# Substitutions in a minibinder against a YbjN domain-containing protein

The target was a YbjN domain-containing protein from Eggerthellaceae.

Target sequence: MPSRPKSANIGMAAETGERITMADANSQALDFERALEAHGLKFDRIDVAEGDKPLVALNFGGGDFSYNHVRIHVFFDMDGESAQVVTSPIVSVPADKTAAVLLAVNSANTRFRWVKFYIDDDNDLIAEADAIISEPTGGEVLTELVGRTASIIDDVYADFMRAVWA

Starting binder: MSEYFEEFLEENEGELESLNSSEFFDRFMSFYNRLVRERGASAGELAELPSDFLDFIFKQYTNPDSPLYKNNIEKLRRRR

This is the structural model for those sequences.
Amino acid sequence: MPSRPKSANIGMAAETGERITMADANSQALDFERALEAHGLKFDRIDVAEGDKPLVALNFGGGDFSYNHVRIHVFFDMDGESAQVVTSPIVSVPADKTAAVLLAVNSANTRFRWVKFYIDDDNDLIAEADAIISEPTGGEVLTELVGRTASIIDDVYADFMRAVWA
Amino acid sequence: MSEYFEEFLEENEGELESLNSSEFFDRFMSFYNRLVRERGASAGELAELPSDFLDFIFKQYTNPDSPLYKNNIEKLRRRR
Repeated sequence: MPSRPKSANIGMAAETGERITMADANSQALDFERALEAHGLKFDRIDVAEGDKPLVALNFGGGDFSYNHVRIHVFFDMDGESAQVVTSPIVSVPADKTAAVLLAVNSANTRFRWVKFYIDDDNDLIAEADAIISEPTGGEVLTELVGRTASIIDDVYADFMRAVWA
Repeated sequence: MSEYFEEFLEENEGELESLNSSEFFDRFMSFYNRLVRERGASAGELAELPSDFLDFIFKQYTNPDSPLYKNNIEKLRRRR
């Protein structure tokens, strides 16, 4: 039920010099956790130091997935207006396999929207997506994005493994 | 967990705390190649070893007491 039955108060907040507070990073993380619970997805809320971005992590894998384990992290920017979806290393890339893996990475990036794959400065293969979020939809947006990330990795995982282990 | 992977872990005991994931993977690939080249291990004998390694690394990324856990979280947090 709306708490303001008839009119928006945005103009009143501006007139008083006080801004209506946007959802902070912790509120967005809690909204995401609620969305995950509603969808039956298990997650870990990771304790972080004061001043660090809130962090929620999920594990996917097994069953019909091509991989046994993929861990996806969601970092909430402190202004509460965006979040980063990023994996732990899917695999580390040996120096003599960099060219083969880059070809598989480029193929994955051209086949799918939503998620980028790359080899980072530590030679780890990473999947990453970013979202602009706001109340009341941030949690559902991130739940969908995380699910798409896990699914896209599932589609390309065998190509990465062939490049690394062949 | 296979006996070869247990041997790998024993060979690197005490050093894992200083390695990032790429360095740890390089150590594993070196070990794997030595099993083939120097000890004549067959494909069947090594069939489970890559899976054992990947399962181990994943557990490190989820274990707060692991150096790999902290290093992974820190590097992901530093991204812009």

Nothing was measured in a laboratory: every structure and outcome here was computed.

## 1. Ser21 to Val, Pro50 to Ile

Changing the binder's Ser21 to Val and Pro50 to Ile was predicted to diminish binding relative to the starting design, which remained the reference. In helix 2, Ser21 had hydrogen-bonded to target Ser92 and Asp124; in helix 3, Pro50 had rested against target Trp165. Valine lacks serine's hydroxyl, but the variant could not be placed reliably, leaving the cause uncertain.

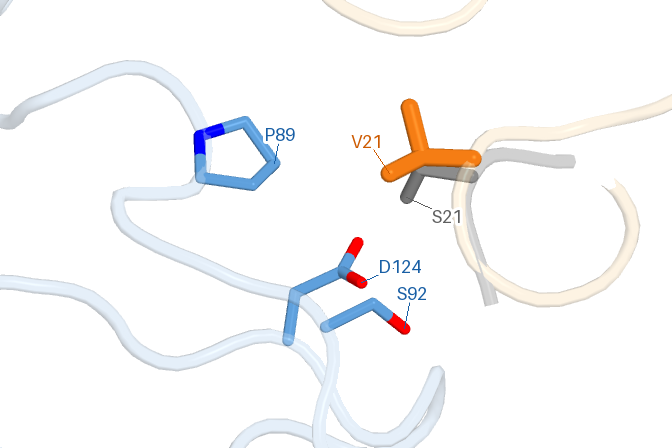
Ser21 to Val near target Pro89, Ser92 and Asp124, with the old side chain gray, the new one orange and target residues blue. Dashes in these pictures mark polar contacts in a single prediction; the text counts only contacts that most of the models share.

## 2. Ser21 to Leu, Phe25 to Asn

The variant combining Ser21 to Leu with Phe25 to Asn scored below the reference and was dropped. In helix 2, Phe25 had covered target Ser92, Pro94 and Trp165, a largely nonpolar patch that a small amide would probably fill poorly. Position 21 also lost its hydroxyl, and no dependable model of the complex emerged.

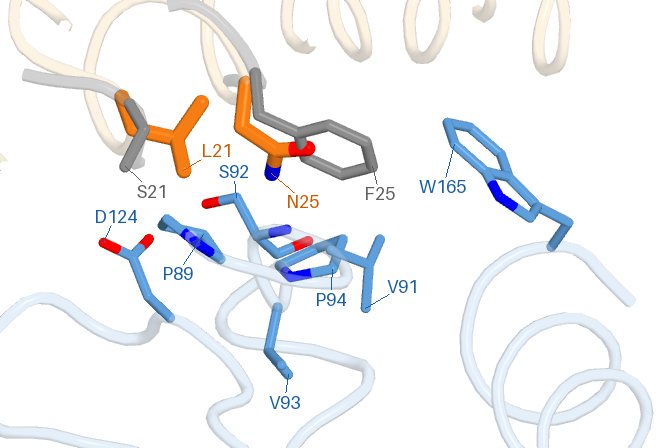
Phe25 to Asn and Ser21 to Leu, with target Ser92, Pro94, Asp124 and Trp165.

## 3. Ser22 to Ala, Phe25 to Tyr

Together, Ser22 to Ala and Phe25 to Tyr were predicted to boost binding greatly, and this variant became the reference. Ser22 had hydrogen-bonded to the backbone of target Asp122, whereas alanine only grazed that area. Tyr25 lay against target Val91, Ser92 and Val164, while binder Asp26 reached target Pro94 and binder Phe53 reached target Trp165. The new packing may have outweighed several lost hydrogen bonds, though neither substitution was tested alone.

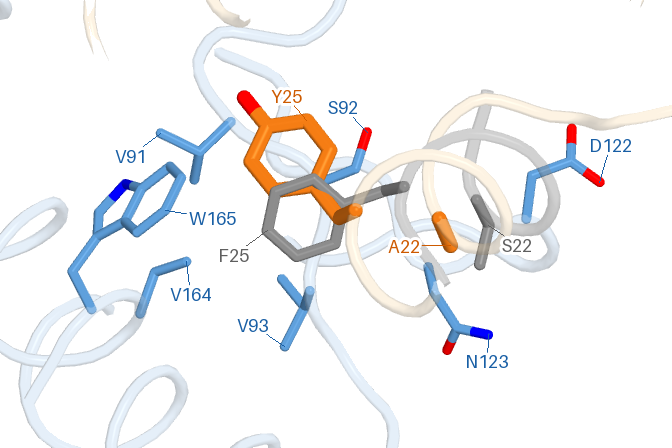
Phe25 to Tyr and Ser22 to Ala, with target Val91, Ser92, Asp122 and Val164.

## 4. Asp26 to Glu, Ile73 to Ser, Arg80 to Leu

Asp26 to Glu, Ile73 to Ser and Arg80 to Leu were jointly expected to hurt, and were not kept. Glu26 still met target Pro94, but serine in helix 4 lost isoleucine's packing against target Leu55 and His73. At the binder's tail, Leu80 traded a salt bridge with target Glu128 for contact with target Lys53 and Phe75. Helix 3 also shed contacts, suggesting a looser fit.

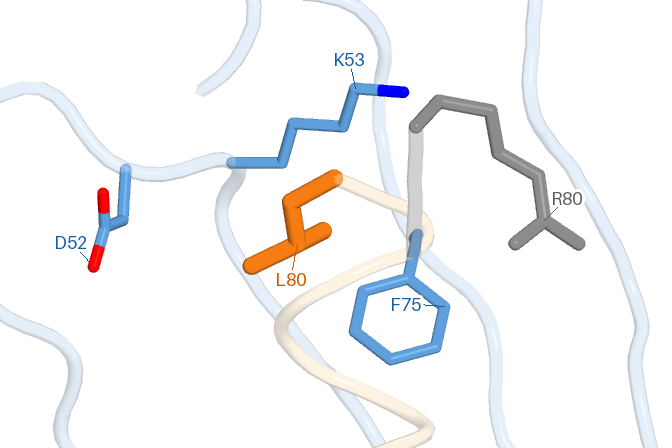
Arg80 to Leu near target Asp52, Lys53 and Phe75, with the old binder laid onto the new pose.

## 5. Ala22 to Ser, Met29 to Ala, Arg79 to Asn

A variant carrying Ala22 to Ser, Met29 to Ala and Arg79 to Asn scored below the reference, which stood. Ser22 did not recover its original hydrogen bond, and Ala29 in helix 2 lost methionine's contact with target Trp165. In the tail, Arg79 had packed against and hydrogen-bonded to target Tyr118 while pairing with target Glu128. Short, neutral asparagine did none of this, a plausible contributor to the decline.

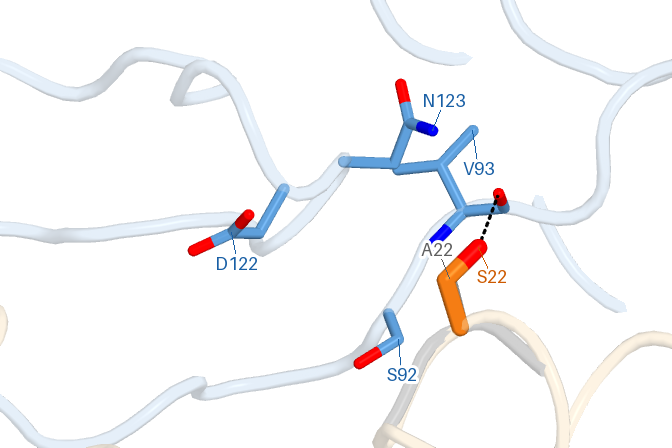
Ala22 to Ser beside target Ser92, Val93, Asp122 and Asn123.

## 6. Pro50 to Ile, Asn72 to Asp

Pairing Pro50 to Ile with Asn72 to Asp was predicted to diminish binding sharply, so both were set aside. Pro50 had no stable target contact in this reference, while Asn72 in helix 4 touched and hydrogen-bonded to target Ser88. A negative charge may have been unwelcome there, but the variant's position on the target was too uncertain to tell.

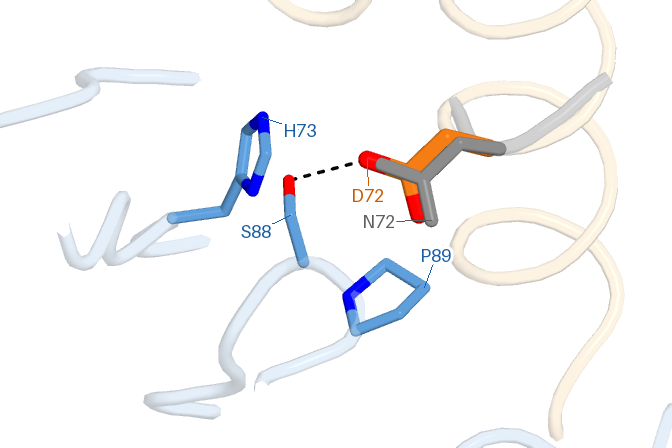
Asn72 to Asp near target His73, Ser88 and Pro89.

## 7. Asn72 to Leu

On its own, Asn72 to Leu scored about level with the reference and was not adopted. Leucine gave up the hydrogen bond but packed against target Ser88 and Pro89, and binder Tyr69 gained hydrogen bonds to target Arg71 and His73. Asparagine's bond therefore appeared replaceable.

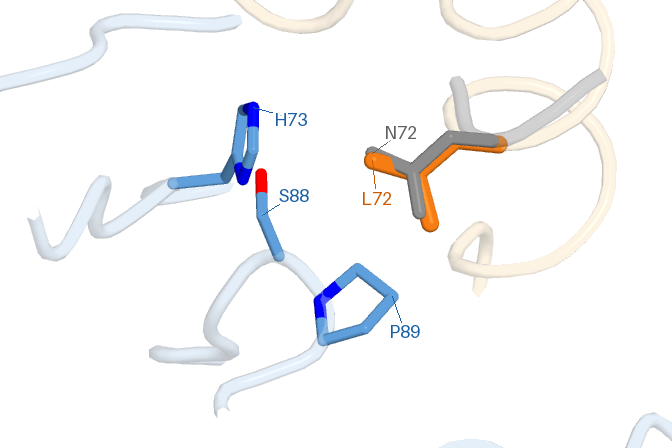
Asn72 to Leu with target His73, Ser88 and Pro89.

## 8. Ala22 to Gly

The single substitution Ala22 to Gly was expected to hurt, and alanine stayed. Glycine brushed only target Ser92. Although binder Ser21 regained its bond to target Asp124, binder Tyr25 lost target Val164 and binder Asp26 lost target Pro94. Alanine favors helices more than glycine does, so it may have steadied this stretch.

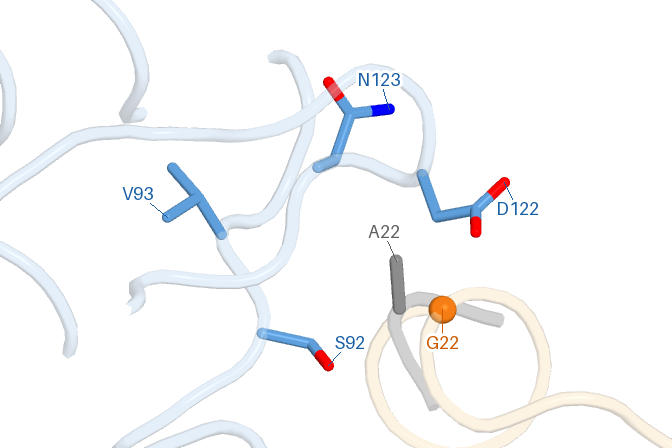
Ala22 to Gly beside target Ser92, Val93, Asp122 and Asn123.

## 9. Ser21 to Val, Tyr61 to Leu

With Ser21 to Val and Tyr61 to Leu, the binder scored below the reference, which was retained. Ser21 had only skimmed target Ser92 and Asp124; valine instead met target Pro89. In helix 3, Leu61 kept tyrosine's contact with Pro89 but not with target Ser88. Binder Asp26 and Asn72 also lost packing, and the two substitutions' effects could not be separated.

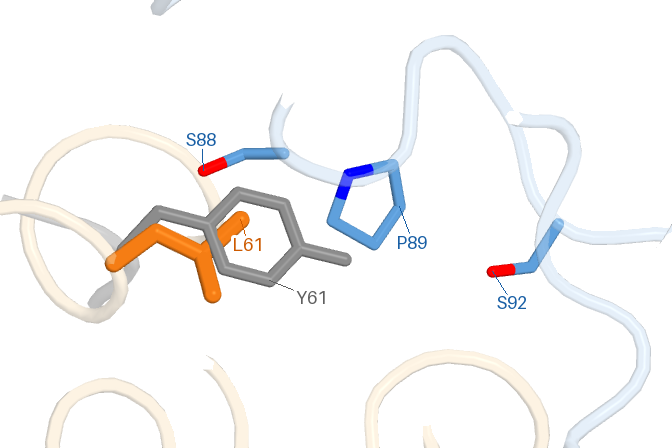
Tyr61 to Leu with target Ser88, Pro89 and Ser92.

## 10. Thr62 to Ala, Lys75 to Gly, Arg80 to Tyr

Thr62 to Ala, Lys75 to Gly and Arg80 to Tyr together scored far below the reference and were discarded. Thr62 in helix 3 had leaned on target Arg71. Lys75 in helix 4 had formed salt bridges with target Asp120, Asp122 and Asp124, and Arg80 with target Glu128. Removing two positive charges facing acidic residues was plausibly costly, although no trustworthy pose was available to support this.

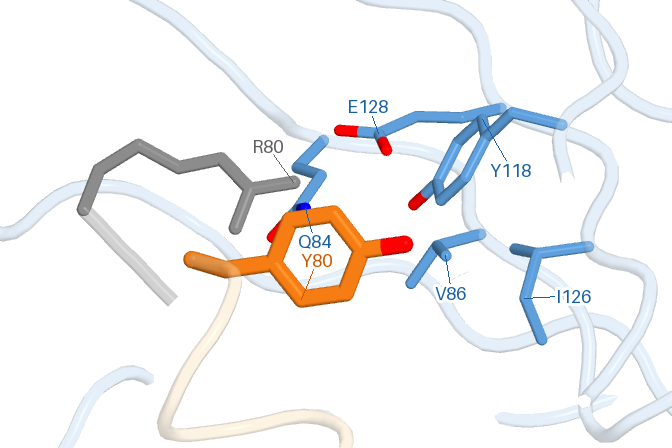
Arg80 to Tyr near target Val86, Tyr118 and Glu128, with the variant laid onto the earlier design's pose.

## 11. Phe58 to Trp, Tyr61 to His, Arg80 to Trp

The combination of Phe58 to Trp, Tyr61 to His and Arg80 to Trp was predicted to diminish binding and went no further. In helix 3, Trp58 met the same target residues as phenylalanine, Asn59 and His69, while His61 kept target Pro89 but lost Ser88. Trp80 gave up the salt bridge to target Glu128 and scarcely reached target Lys53, so the added bulk apparently bought little.

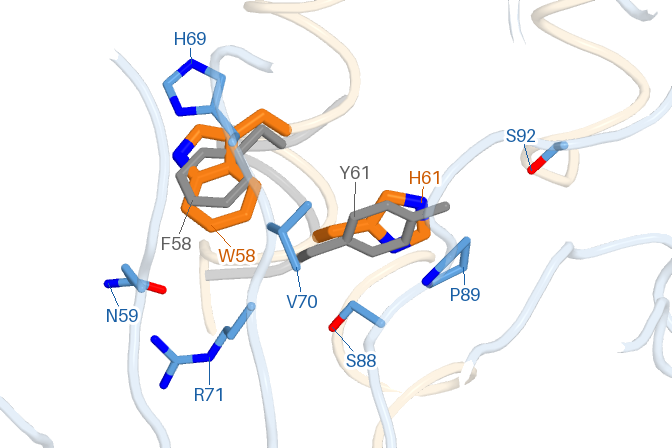
Phe58 to Trp and Tyr61 to His, with target Asn59, His69, Ser88 and Pro89.

## 12. Arg77 to Tyr

Arg77 to Tyr, made alone, was predicted to boost binding and was carried into a new reference. In helix 4, arginine had packed against target Asp52 and Phe75, forming a salt bridge with the former. Tyrosine kept the packing, extended it to target Lys53 and hydrogen-bonded to that residue's backbone. Binder Met29 also reached target Val164. A ring with a hydroxyl seemed to suit this site better than a positive charge.

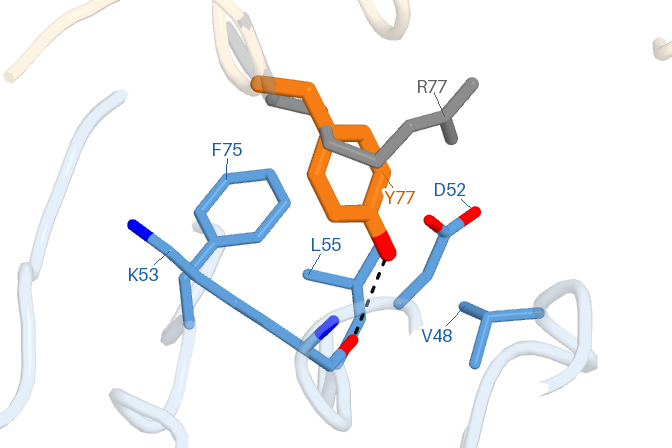
Arg77 to Tyr among target Asp52, Lys53, Leu55 and Phe75.

## 13. Tyr32 to Lys, Tyr61 to Leu

Tyr32 to Lys with Tyr61 to Leu was expected to help, and both entered the reference. In helix 2, Tyr32 had made no lasting target contact, whereas lysine just reached target Trp165. Leu61 again kept only target Pro89. Elsewhere, binder Ser21 hydrogen-bonded to target Ser92, binder Asp26 bonded to the backbone of target Ala95, and binder Leu54 met target Met161. These shifts may explain the gain better than the substituted residues' own contacts did.

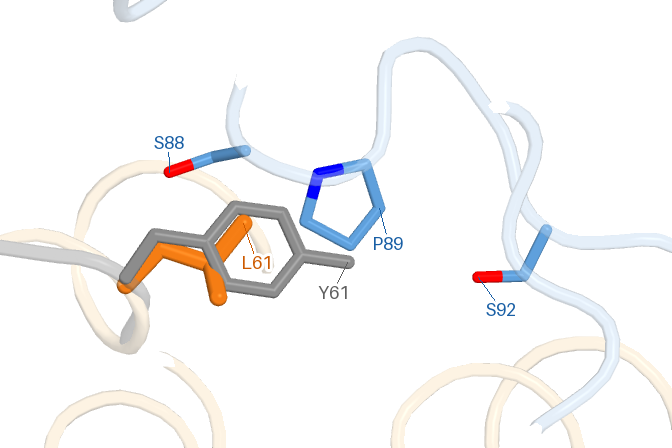
Tyr61 to Leu beside target Ser88, Pro89 and Ser92.

## 14. Gly14 to Ala, Ser21 to Val

Introducing Gly14 to Ala and Ser21 to Val gave a variant that scored below the reference and was not kept. Loop position 14 had no steady target contact either way. Val21 lost serine's hydrogen bond to target Ser92 and made only glancing contacts. Every variant with a nonpolar residue at 21 had fared worse, suggesting a preference for serine, though each carried another substitution too.

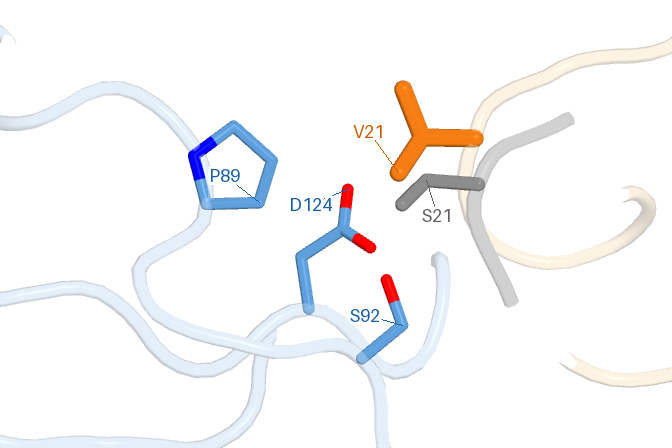
Ser21 to Val with target Pro89, Ser92 and Asp124.

## 15. Phe28 to Met, Met29 to Ala, Pro50 to Ile

Phe28 to Met, Met29 to Ala and Pro50 to Ile together scored above the reference and were retained. In helix 2, Met28 preserved phenylalanine's contact with target Trp165, while Ala29 relinquished that residue but kept target Pro94. Ile50 packed against Trp165, which proline had not steadily reached in the reference, and binder Lys32 now packed against it and bonded to its backbone. Ala29 and Ile50 had each appeared in poorer variants, so their value may have depended on joint repacking around this tryptophan.

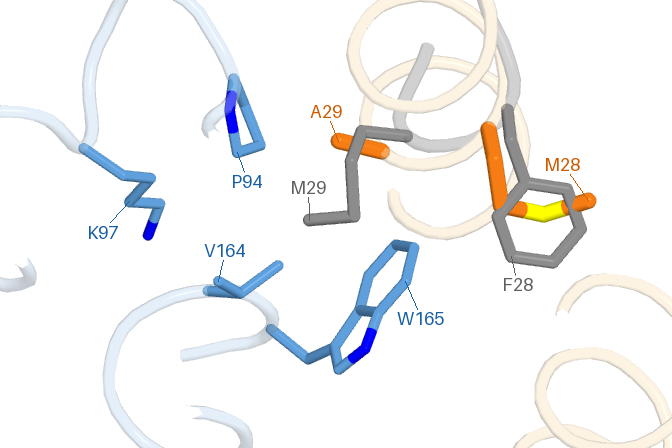
Met29 to Ala and Phe28 to Met, with target Pro94, Val164 and Trp165.

## The resulting design and what the predictions favored

Variant 15, which also inherited the substitutions of variants 3, 12 and 13, was the best overall. It scored far above the start, with a confidently modelled interface.

Final binder: MSEYFEEFLEENEGELESLNSAEFYDRMASFKNRLVRERGASAGELAELISDFLDFIFKQLTNPDSPLYKNNIEKLYRRR

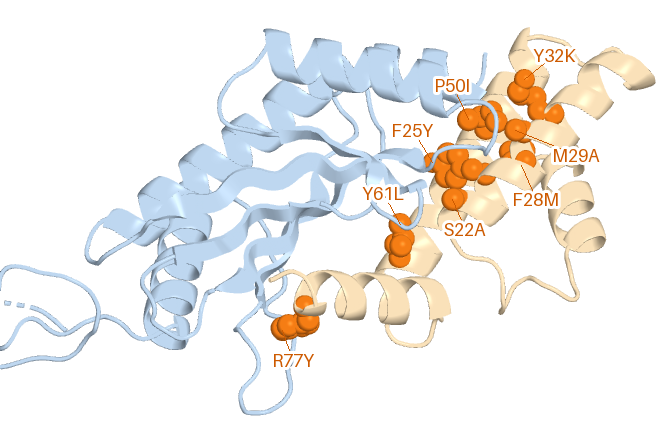
The final complex, with the target pale blue, the binder pale orange and side chains differing from the start as orange spheres.

The predictions favored close packing around target Trp165, supplied by binder Tyr25, Met28, Lys32, Ile50 and Phe53, with Tyr25 also covering target Val91, Ser92 and Val164. Nearby, they favored serine at binder position 21 and alanine at 22. In helix 3, binder Phe58, Leu61 and Thr62 supplied further packing, and a larger ring at 58 showed no evident benefit.

In helix 4, nonpolar binder Ile73 and Leu76 lay against target His73, and binder position 77 preferred tyrosine beside target Asp52, Lys53 and Phe75. Binder position 72 accepted asparagine or leucine. Positive binder residues Lys75 and Arg79 complemented target Asp120, Asp122, Asp124 and Glu128.

The clearest substitution to avoid was glycine at binder position 22. On weaker evidence from combined substitutions, the predictions also disfavored nonpolar residues at 21, small polar ones at 25 or 73, aspartate at 72, and loss of positive charge at 75, 79 or 80.